# A nanobody against a Lysobacter LprI-like protein

The target was the lysozyme inhibitor LprI-like N-terminal domain-containing protein from Lysobacter.

Target sequence, possibly a single domain: MTRPSYDHCLEQTEGVTPAIQECVDTEYEYQDKRLNDAYKALLTKLPQERHDGLREQQRAWIKKRDADCDTGPEPGQGQTLEANACLVDMTAARAGELEAMLAGA

Starting nanobody, numbered sequentially along the chain: QVQLVESGGGLVQPGGRLRLSCAASGFTFSISTLQWYRQSPGTERELVAAIYSSSGLTDYGDSVKGRFTISRDNAKTTVYLEMNSLKPEDTATYYCSAYYRATEYWGRGTQVTVSS

Predicted starting complex, target first:
Amino acid sequence: MTRPSYDHCLEQTEGVTPAIQECVDTEYEYQDKRLNDAYKALLTKLPQERHDGLREQQRAWIKKRDADCDTGPEPGQGQTLEANACLVDMTAARAGELEAMLAGA
Amino acid sequence: QVQLVESGGGLVQPGGRLRLSCAASGFTFSISTLQWYRQSPGTERELVAAIYSSSGLTDYGDSVKGRFTISRDNAKTTVYLEMNSLKPEDTATYYCSAYYRATEYWGRGTQVTVSS
Repeated sequence: MTRPSYDHCLEQTEGVTPAIQECVDTEYEYQDKRLNDAYKALLTKLPQERHDGLREQQRAWIKKRDADCDTGPEPGQGQTLEANACLVDMTAARAGELEAMLAGA
Repeated sequence: QVQLVESGGGLVQPGGRLRLSCAASGFTFSISTLQWYRQSPGTERELVAAIYSSSGLTDYGDSVKGRFTISRDNAKTTVYLEMNSLKPEDTATYYCSAYYRATEYWGRGTQVTVSS
């Protein structure tokens, strides 16, 4: 789940593309760190025999995220911005999934 | 502006070792996927190794697994490729790439030649 501060940032942009991009960048940095921290903690808590399975799941997820958010060739400015927001949303959702797994471990 | 500058290529004998470096600037390095690709004349560019930002996870091409290691130093904004047990078929131009904000960026490449 993305932060309320992300929504507030977007509302203040009034549709100005460079301002929107800053909101997206800030939120992506947060969500990427959140995901990476959850993944590392999960590896620490899970028994060794579960590690290869988790690594493969994460590789598959990364490939799916990047494919789902792909702009295709020669994207316009709006398409690139939508792709960046897609990366934020998918990364936030996955971070929540890994955190839920960590809490249940 | 994004810049990726490879170094460490050269001539080495079969069975030898090399370490490639890629100095990066102009983007948020810590959240980017960093990759090494290679290309020989007359072939398509192929993935050698990737190191993913979201998990710190790595991935390797089948032909280099167990011989090559990718690593990153976020404080120095540098990605490395440690190449061991080099074979003549590893001869290629090696390219550093970064995936950042749904866009892929490329360095100019560094030549690795493994001669018998």

Binding was never measured; every structure and outcome described here was a computed prediction.

## CDR2 and the neighboring loops

In step 1, modeling suggested that, upon the mutations Y52->Q and L57->V, the binder lost much of its affinity for the target. In the starting design, these CDR2 residues lay against a target helix, Y52 on I62 and L57 across R55, Q58 and R59. Both replacements were smaller and may have left that surface poorly covered, but the variant could not be placed reliably enough to tell.

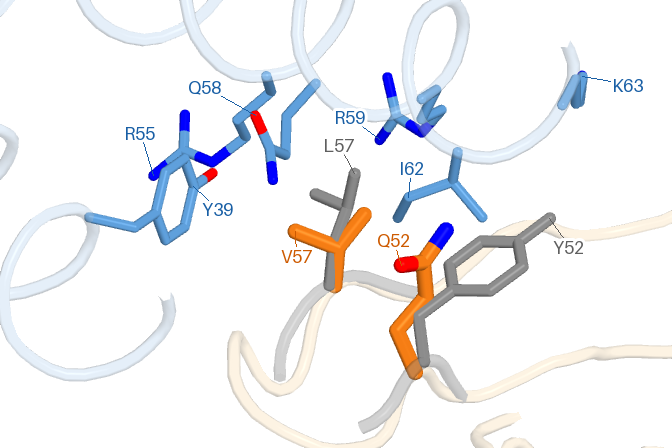
L57->V and Y52->Q laid onto the earlier design's pose near target R55, Q58, R59 and I62, with old side chains in gray, new ones in orange and target residues in blue. Here and below, any dashes link polar atoms that lie close in one sampled model; the discussion ignores those that don't recur across predictions.

Step 2 combined T28->V, I31->L, G56->I and L57->H, and this variant was predicted to bind far worse than the running best. In CDR1, T28 had rested on target E29, and I31 on target Y28, E29 and D32. Binder G56 had only grazed target N36. A branched residue there, next to a more polar one at position 57, may have disturbed CDR2, though no dependable pose emerged to show it.

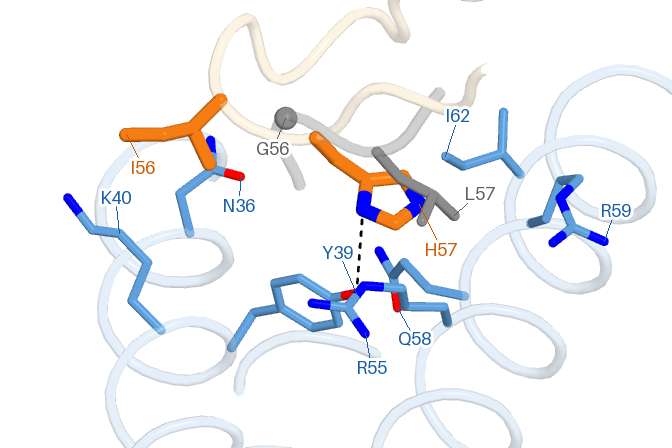
L57->H and G56->I beside target N36, Y39, K40, R55, Q58 and R59.

In step 3, the computed effect of S55->G with L57->F on binding was strongly negative. Binder S55 had made a backbone hydrogen bond to target N36 and leaned on Y39, whereas the glycine held no lasting contact. F57 kept the leucine's partners and also reached target Y39 and I62, but the binder's pose shifted. Wider contact by one side chain did not mean a better interface.

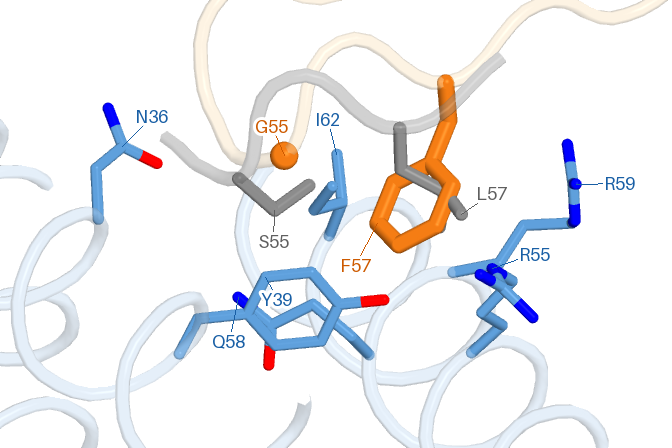
L57->F and S55->G with target N36, Y39, R55, Q58, R59 and I62.

In step 4, I31->L and A102->Y produced far looser predicted binding than the running best. A102, in CDR3, had been only just in reach of target A83, N84 and L87. Tyrosine may have been too large for that spot, or leucine the wrong shape in CDR1. The modeled complex was too uncertain to separate these possibilities.

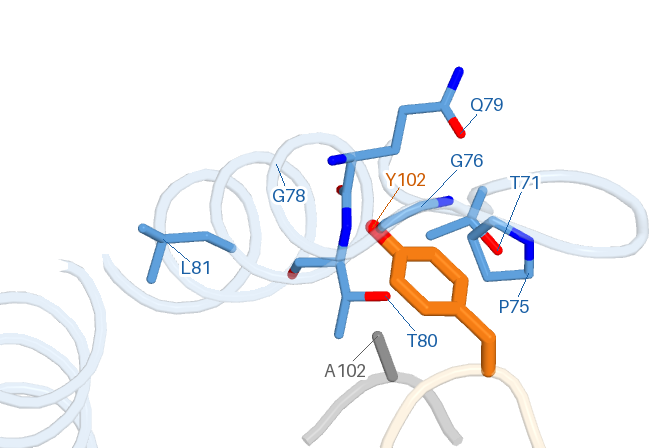
A102->Y laid onto the earlier design's pose, near target T71, P75, Q79, T80 and L81.

For step 5, I31->L with L57->F, the prediction was that binding went sharply down. Both positions stayed hydrophobic, yet their packing around target Y28 and Q58, respectively, gave way to an uncertain pose. Shape may therefore have mattered at one or both sites, since leucine branches farther from the backbone than isoleucine and phenylalanine brings a rigid ring.

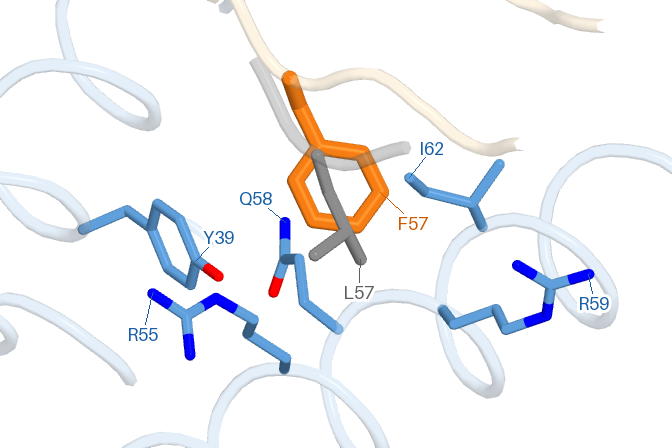
L57->F among target Y39, R55, Q58, R59 and I62.

In step 6, the modeled complex with the S54->G variant held together much less tightly than the running best. The backbone of binder S54 had been hydrogen-bonded to the backbone of target N36. G54 merely brushed target D32 and N36, and the binder moved. Glycine has the backbone atoms for such a bond, so the loss probably reflected a change in how this version of the loop sat.

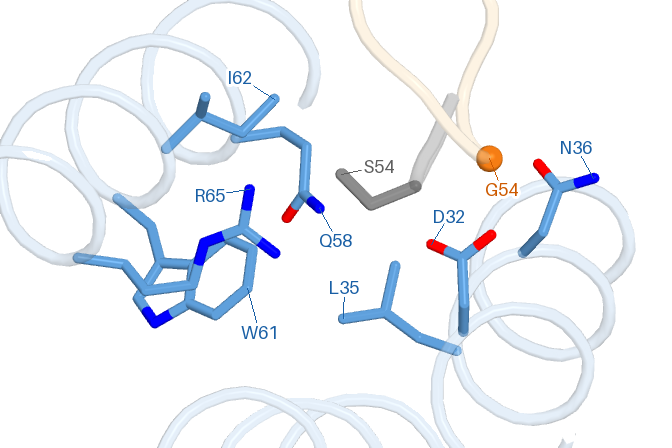
S54->G near target D32, L35, N36 and W61.

## The loops facing target D25, N36, R59 and D66

In step 7, modeling suggested that I31->L, S53->G, S55->T and R101->F together cost the binder a great deal of affinity. Binder S53 had formed a hydrogen bond with target D32, while R101 had a hydrogen bond to target Q21 and a salt bridge to D25. Glycine and phenylalanine lack the side-chain groups for these bonds. With no trustworthy pose, however, the loss could not be assigned to any one mutation.

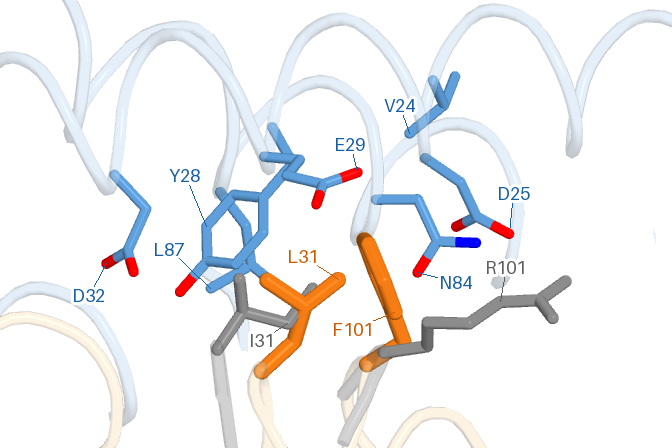
R101->F and I31->L with target D25, Y28, E29, D32 and N84.

Step 8 brought S55->G, G56->E, L57->I and Y99->E, and the variant was expected to bind far worse. Binder Y99 had lain against target D66, so a glutamate there could have been repelled. The CDR2 stretch that had met target N36, Y39 and Q58 changed at the same time, and the new contacts could not be established.

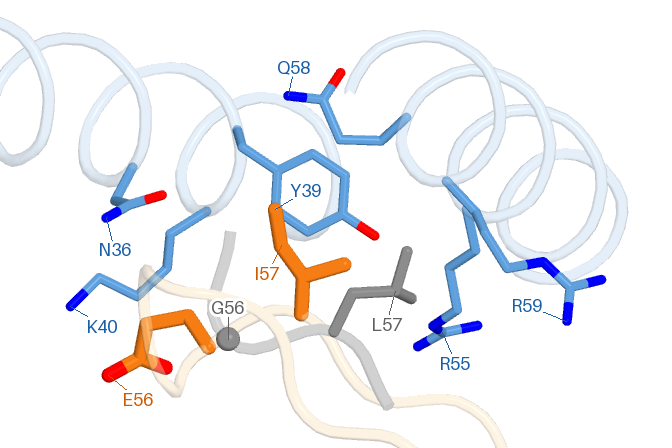
L57->I and G56->E beside target N36, Y39, K40, R55, Q58 and R59.

In step 9, the predicted effect of S54->T with D59->S was heavily negative. Threonine added a branch beside the backbone bond to target N36. Serine removed the charge from binder D59, which had touched target R59 and formed a salt bridge with K63. Either could have contributed, but the variant found no convincing position on the target.

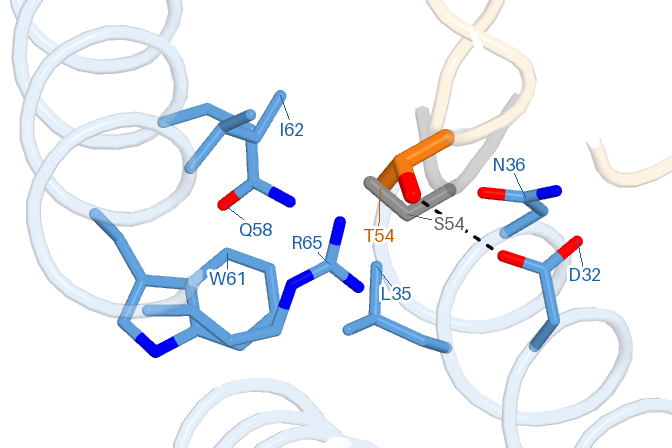
S54->T near target D32, L35, N36 and W61.

In step 10, L57->Y and D59->E gave much looser computed binding than the running best, which was still the starting design. Glutamate preserved the charge that had paired with target K63 but lengthened the side chain, while tyrosine put a large ring where leucine had fitted. Poor fit was a plausible cause, although the pose was unresolved.

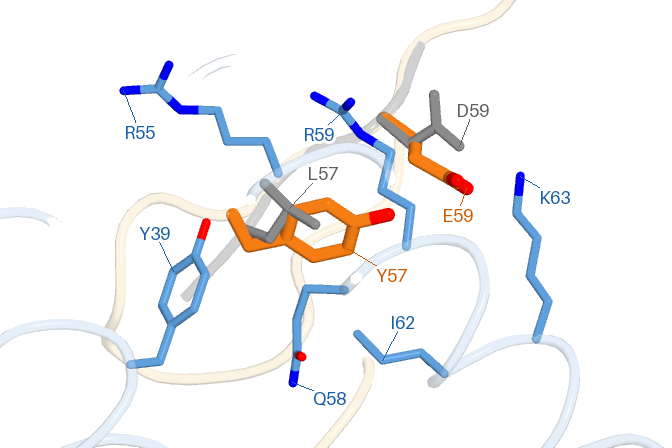
L57->Y and D59->E laid onto the earlier design's pose, with target R55, Q58, R59, I62 and K63.

In step 11, the variant carrying S54->G, G56->A, Y99->K and A102->L was predicted to bind more tightly than the running best. In CDR2, G54 made a backbone hydrogen bond to target K40 in place of the serine's bond to N36, and A56 settled against target Y39 and K40. In CDR3, K99 formed a salt bridge with target D66. L102 nestled against target D66, C69 and L87, where alanine had hardly reached the surface.

Elsewhere, binder S30 gained a hydrogen bond to target E29, while S55 left target Y39 and binder D59 lost its salt bridge to target K63. No single mutation could take the credit, and all four were carried forward. S54->G had been very harmful alone, so its partners presumably either changed its effect or outweighed it.

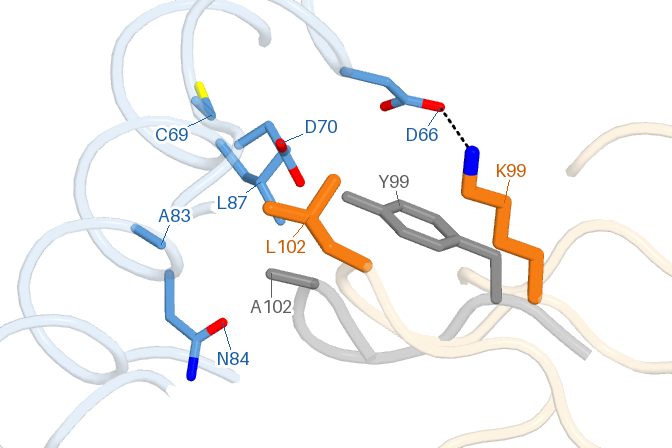
A102->L and Y99->K with target D66, C69, A83, N84 and L87.

## CDR1 and target Y28, E29 and D32

In step 12, modeling suggested that, upon I31->T and L34->M, the binder gained affinity. T31 touched the same target residues as isoleucine had, Y28, E29 and D32, and a small polar side chain may have suited that acidic patch better. Binder position 34 made no consistent target contact before or after, so any effect from it was probably indirect. The bond from binder S30 to target E29 disappeared. The contacts did not explain the gain, but both mutations joined the running best.

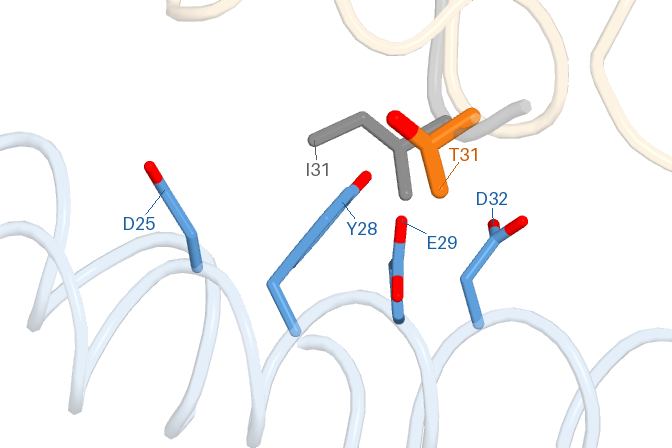
I31->T beside target D25, Y28, E29 and D32.

## CDR2 and CDR3 side chains along the target helices

In step 13, the modeled effect of L57->W on binding was strongly negative. Leucine had spanned target R55, Q58 and R59. Tryptophan kept Q58 and reached I62 but left both arginines, and binder G54 lost its backbone bond to target K40. This step isolated position 57 and suggested that the bulky ring unsettled the loop around it.

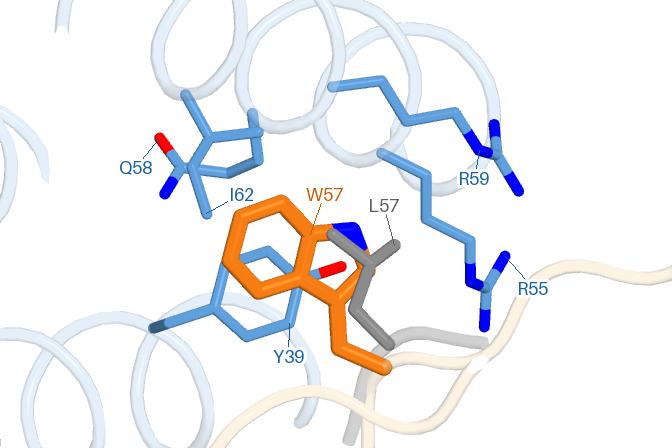
L57->W among target Y39, R55, Q58, R59 and I62.

In step 14, L102->R produced far looser predicted binding than the running best. Arginine still lay against target C69 and L87, traded D66 for A83, and added hydrogen bonds to target T71 and N84. Its neighbor in the binder, R101, lost contact with N84. The new bonds may not have repaid the cost of pulling a charged group out of water onto a partly hydrophobic patch.

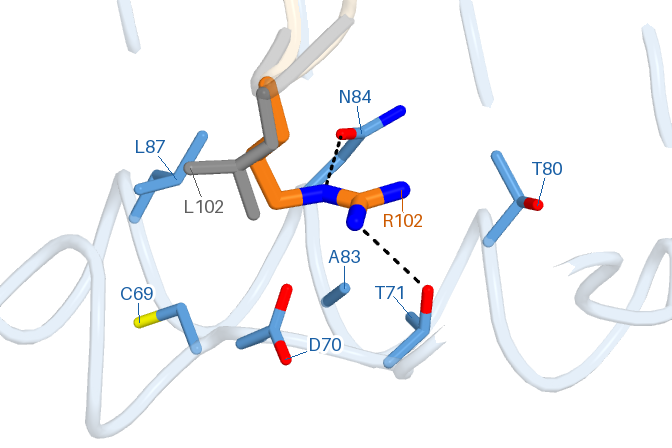
L102->R with target C69, T71, A83, N84 and L87.

In step 15, the computed effect of K99->Y on binding was roughly neutral. Restoring the original tyrosine exchanged the salt bridge with target D66 for packing against the same residue. Either interaction appeared to serve, which suggested that the lysine was not the main source of the gain in step 11. The running best kept K99.

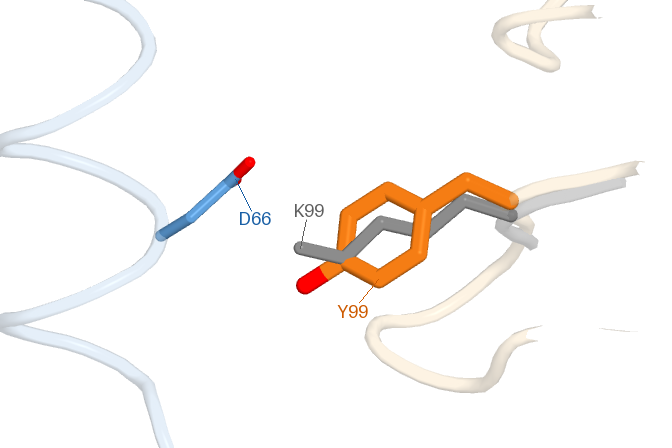
K99->Y next to target D66.

In step 16, D59->Q gave predicted binding about equivalent to the running best. Binder D59 had by then formed a salt bridge with target R59, which glutamine only skimmed. Meanwhile, binder L57 gained contact with target Y39. That packing may have compensated, or the salt bridge may have been worth little, as is common for those exposed to water. D59 was retained.

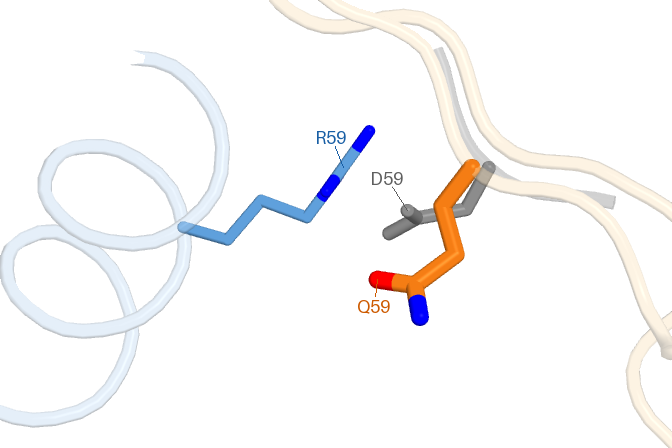
D59->Q next to target R59.

For step 17, R101->Y, the prediction was that binding went up. Arginine had touched target Q21 and N84 and formed a salt bridge with D25. Tyrosine gave up Q21, engaged D25 through a hydrogen bond, and lay against target V24, Y28, N84 and L87. It probably suited the site because it could cover nonpolar surface while still offering the aspartate a polar partner. Phenylalanine had appeared here in step 7, but alongside other mutations, so that loss did not prove the hydroxyl essential. Y101 was kept.

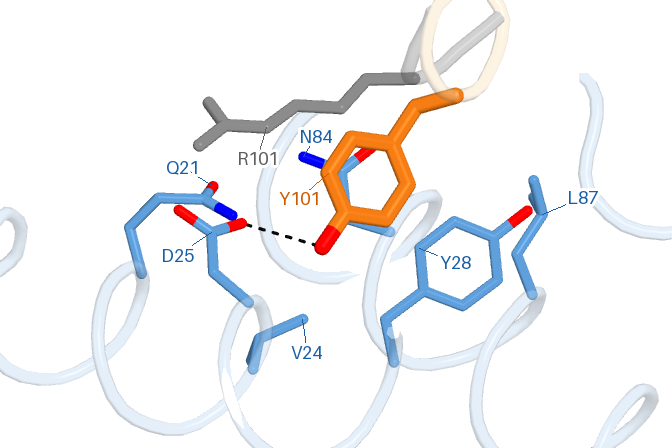
R101->Y among target Q21, V24, D25, Y28, N84 and L87.

## The whole interface

The best design overall carried I31->T, L34->M, S54->G, G56->A, Y99->K, R101->Y and A102->L. It was predicted to bind far better than the starting nanobody, and its interface was modeled with confidence.

Final sequence: QVQLVESGGGLVQPGGRLRLSCAASGFTFSTSTMQWYRQSPGTERELVAAIYSGSALTDYGDSVKGRFTISRDNAKTTVYLEMNSLKPEDTATYYCSAKYYLTEYWGRGTQVTVSS

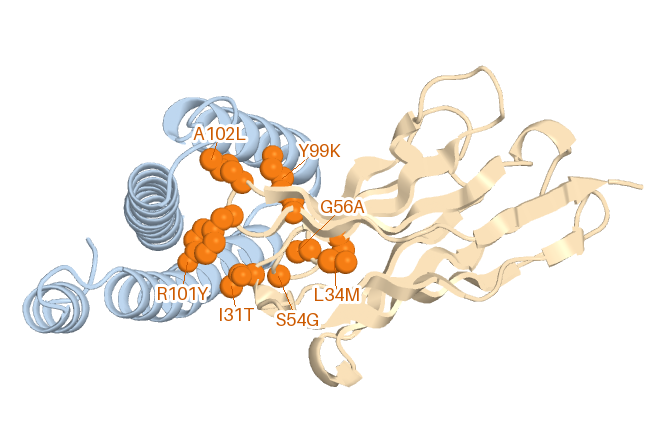
The whole final complex, with the target in pale blue, the binder in pale orange and the side chains that differ from the start as orange spheres.

In CDR3, the predictions favored uncharged side chains that covered the surface around target L87. Tyrosine at binder position 101 combined packing with a hydrogen bond to target D25, and leucine at 102 did far better than arginine. Position 99 accepted lysine or tyrosine opposite target D66.

In CDR2, they favored leucine at 57, lying across target R55, Q58 and R59. Every variant that replaced it fared far worse, although only tryptophan was tested alone. Small residues sat near target Y39 and K40, with binder G54 and A56 supported only as part of a combination. The unchanged binder residues Y52, S53 and T58 maintained contacts with target I62, D32 and R59, respectively, and binder position 59 tolerated aspartate or glutamine. In CDR1, the predictions favored threonine at 31 against the acidic patch, introduced together with methionine at 34.

They argued against tryptophan at 57, arginine at 102 and glycine at 54 on its own in the starting loop. They also argued against choosing a side chain just for an added salt bridge or hydrogen bond, since on this helical surface a good fit appeared to matter more.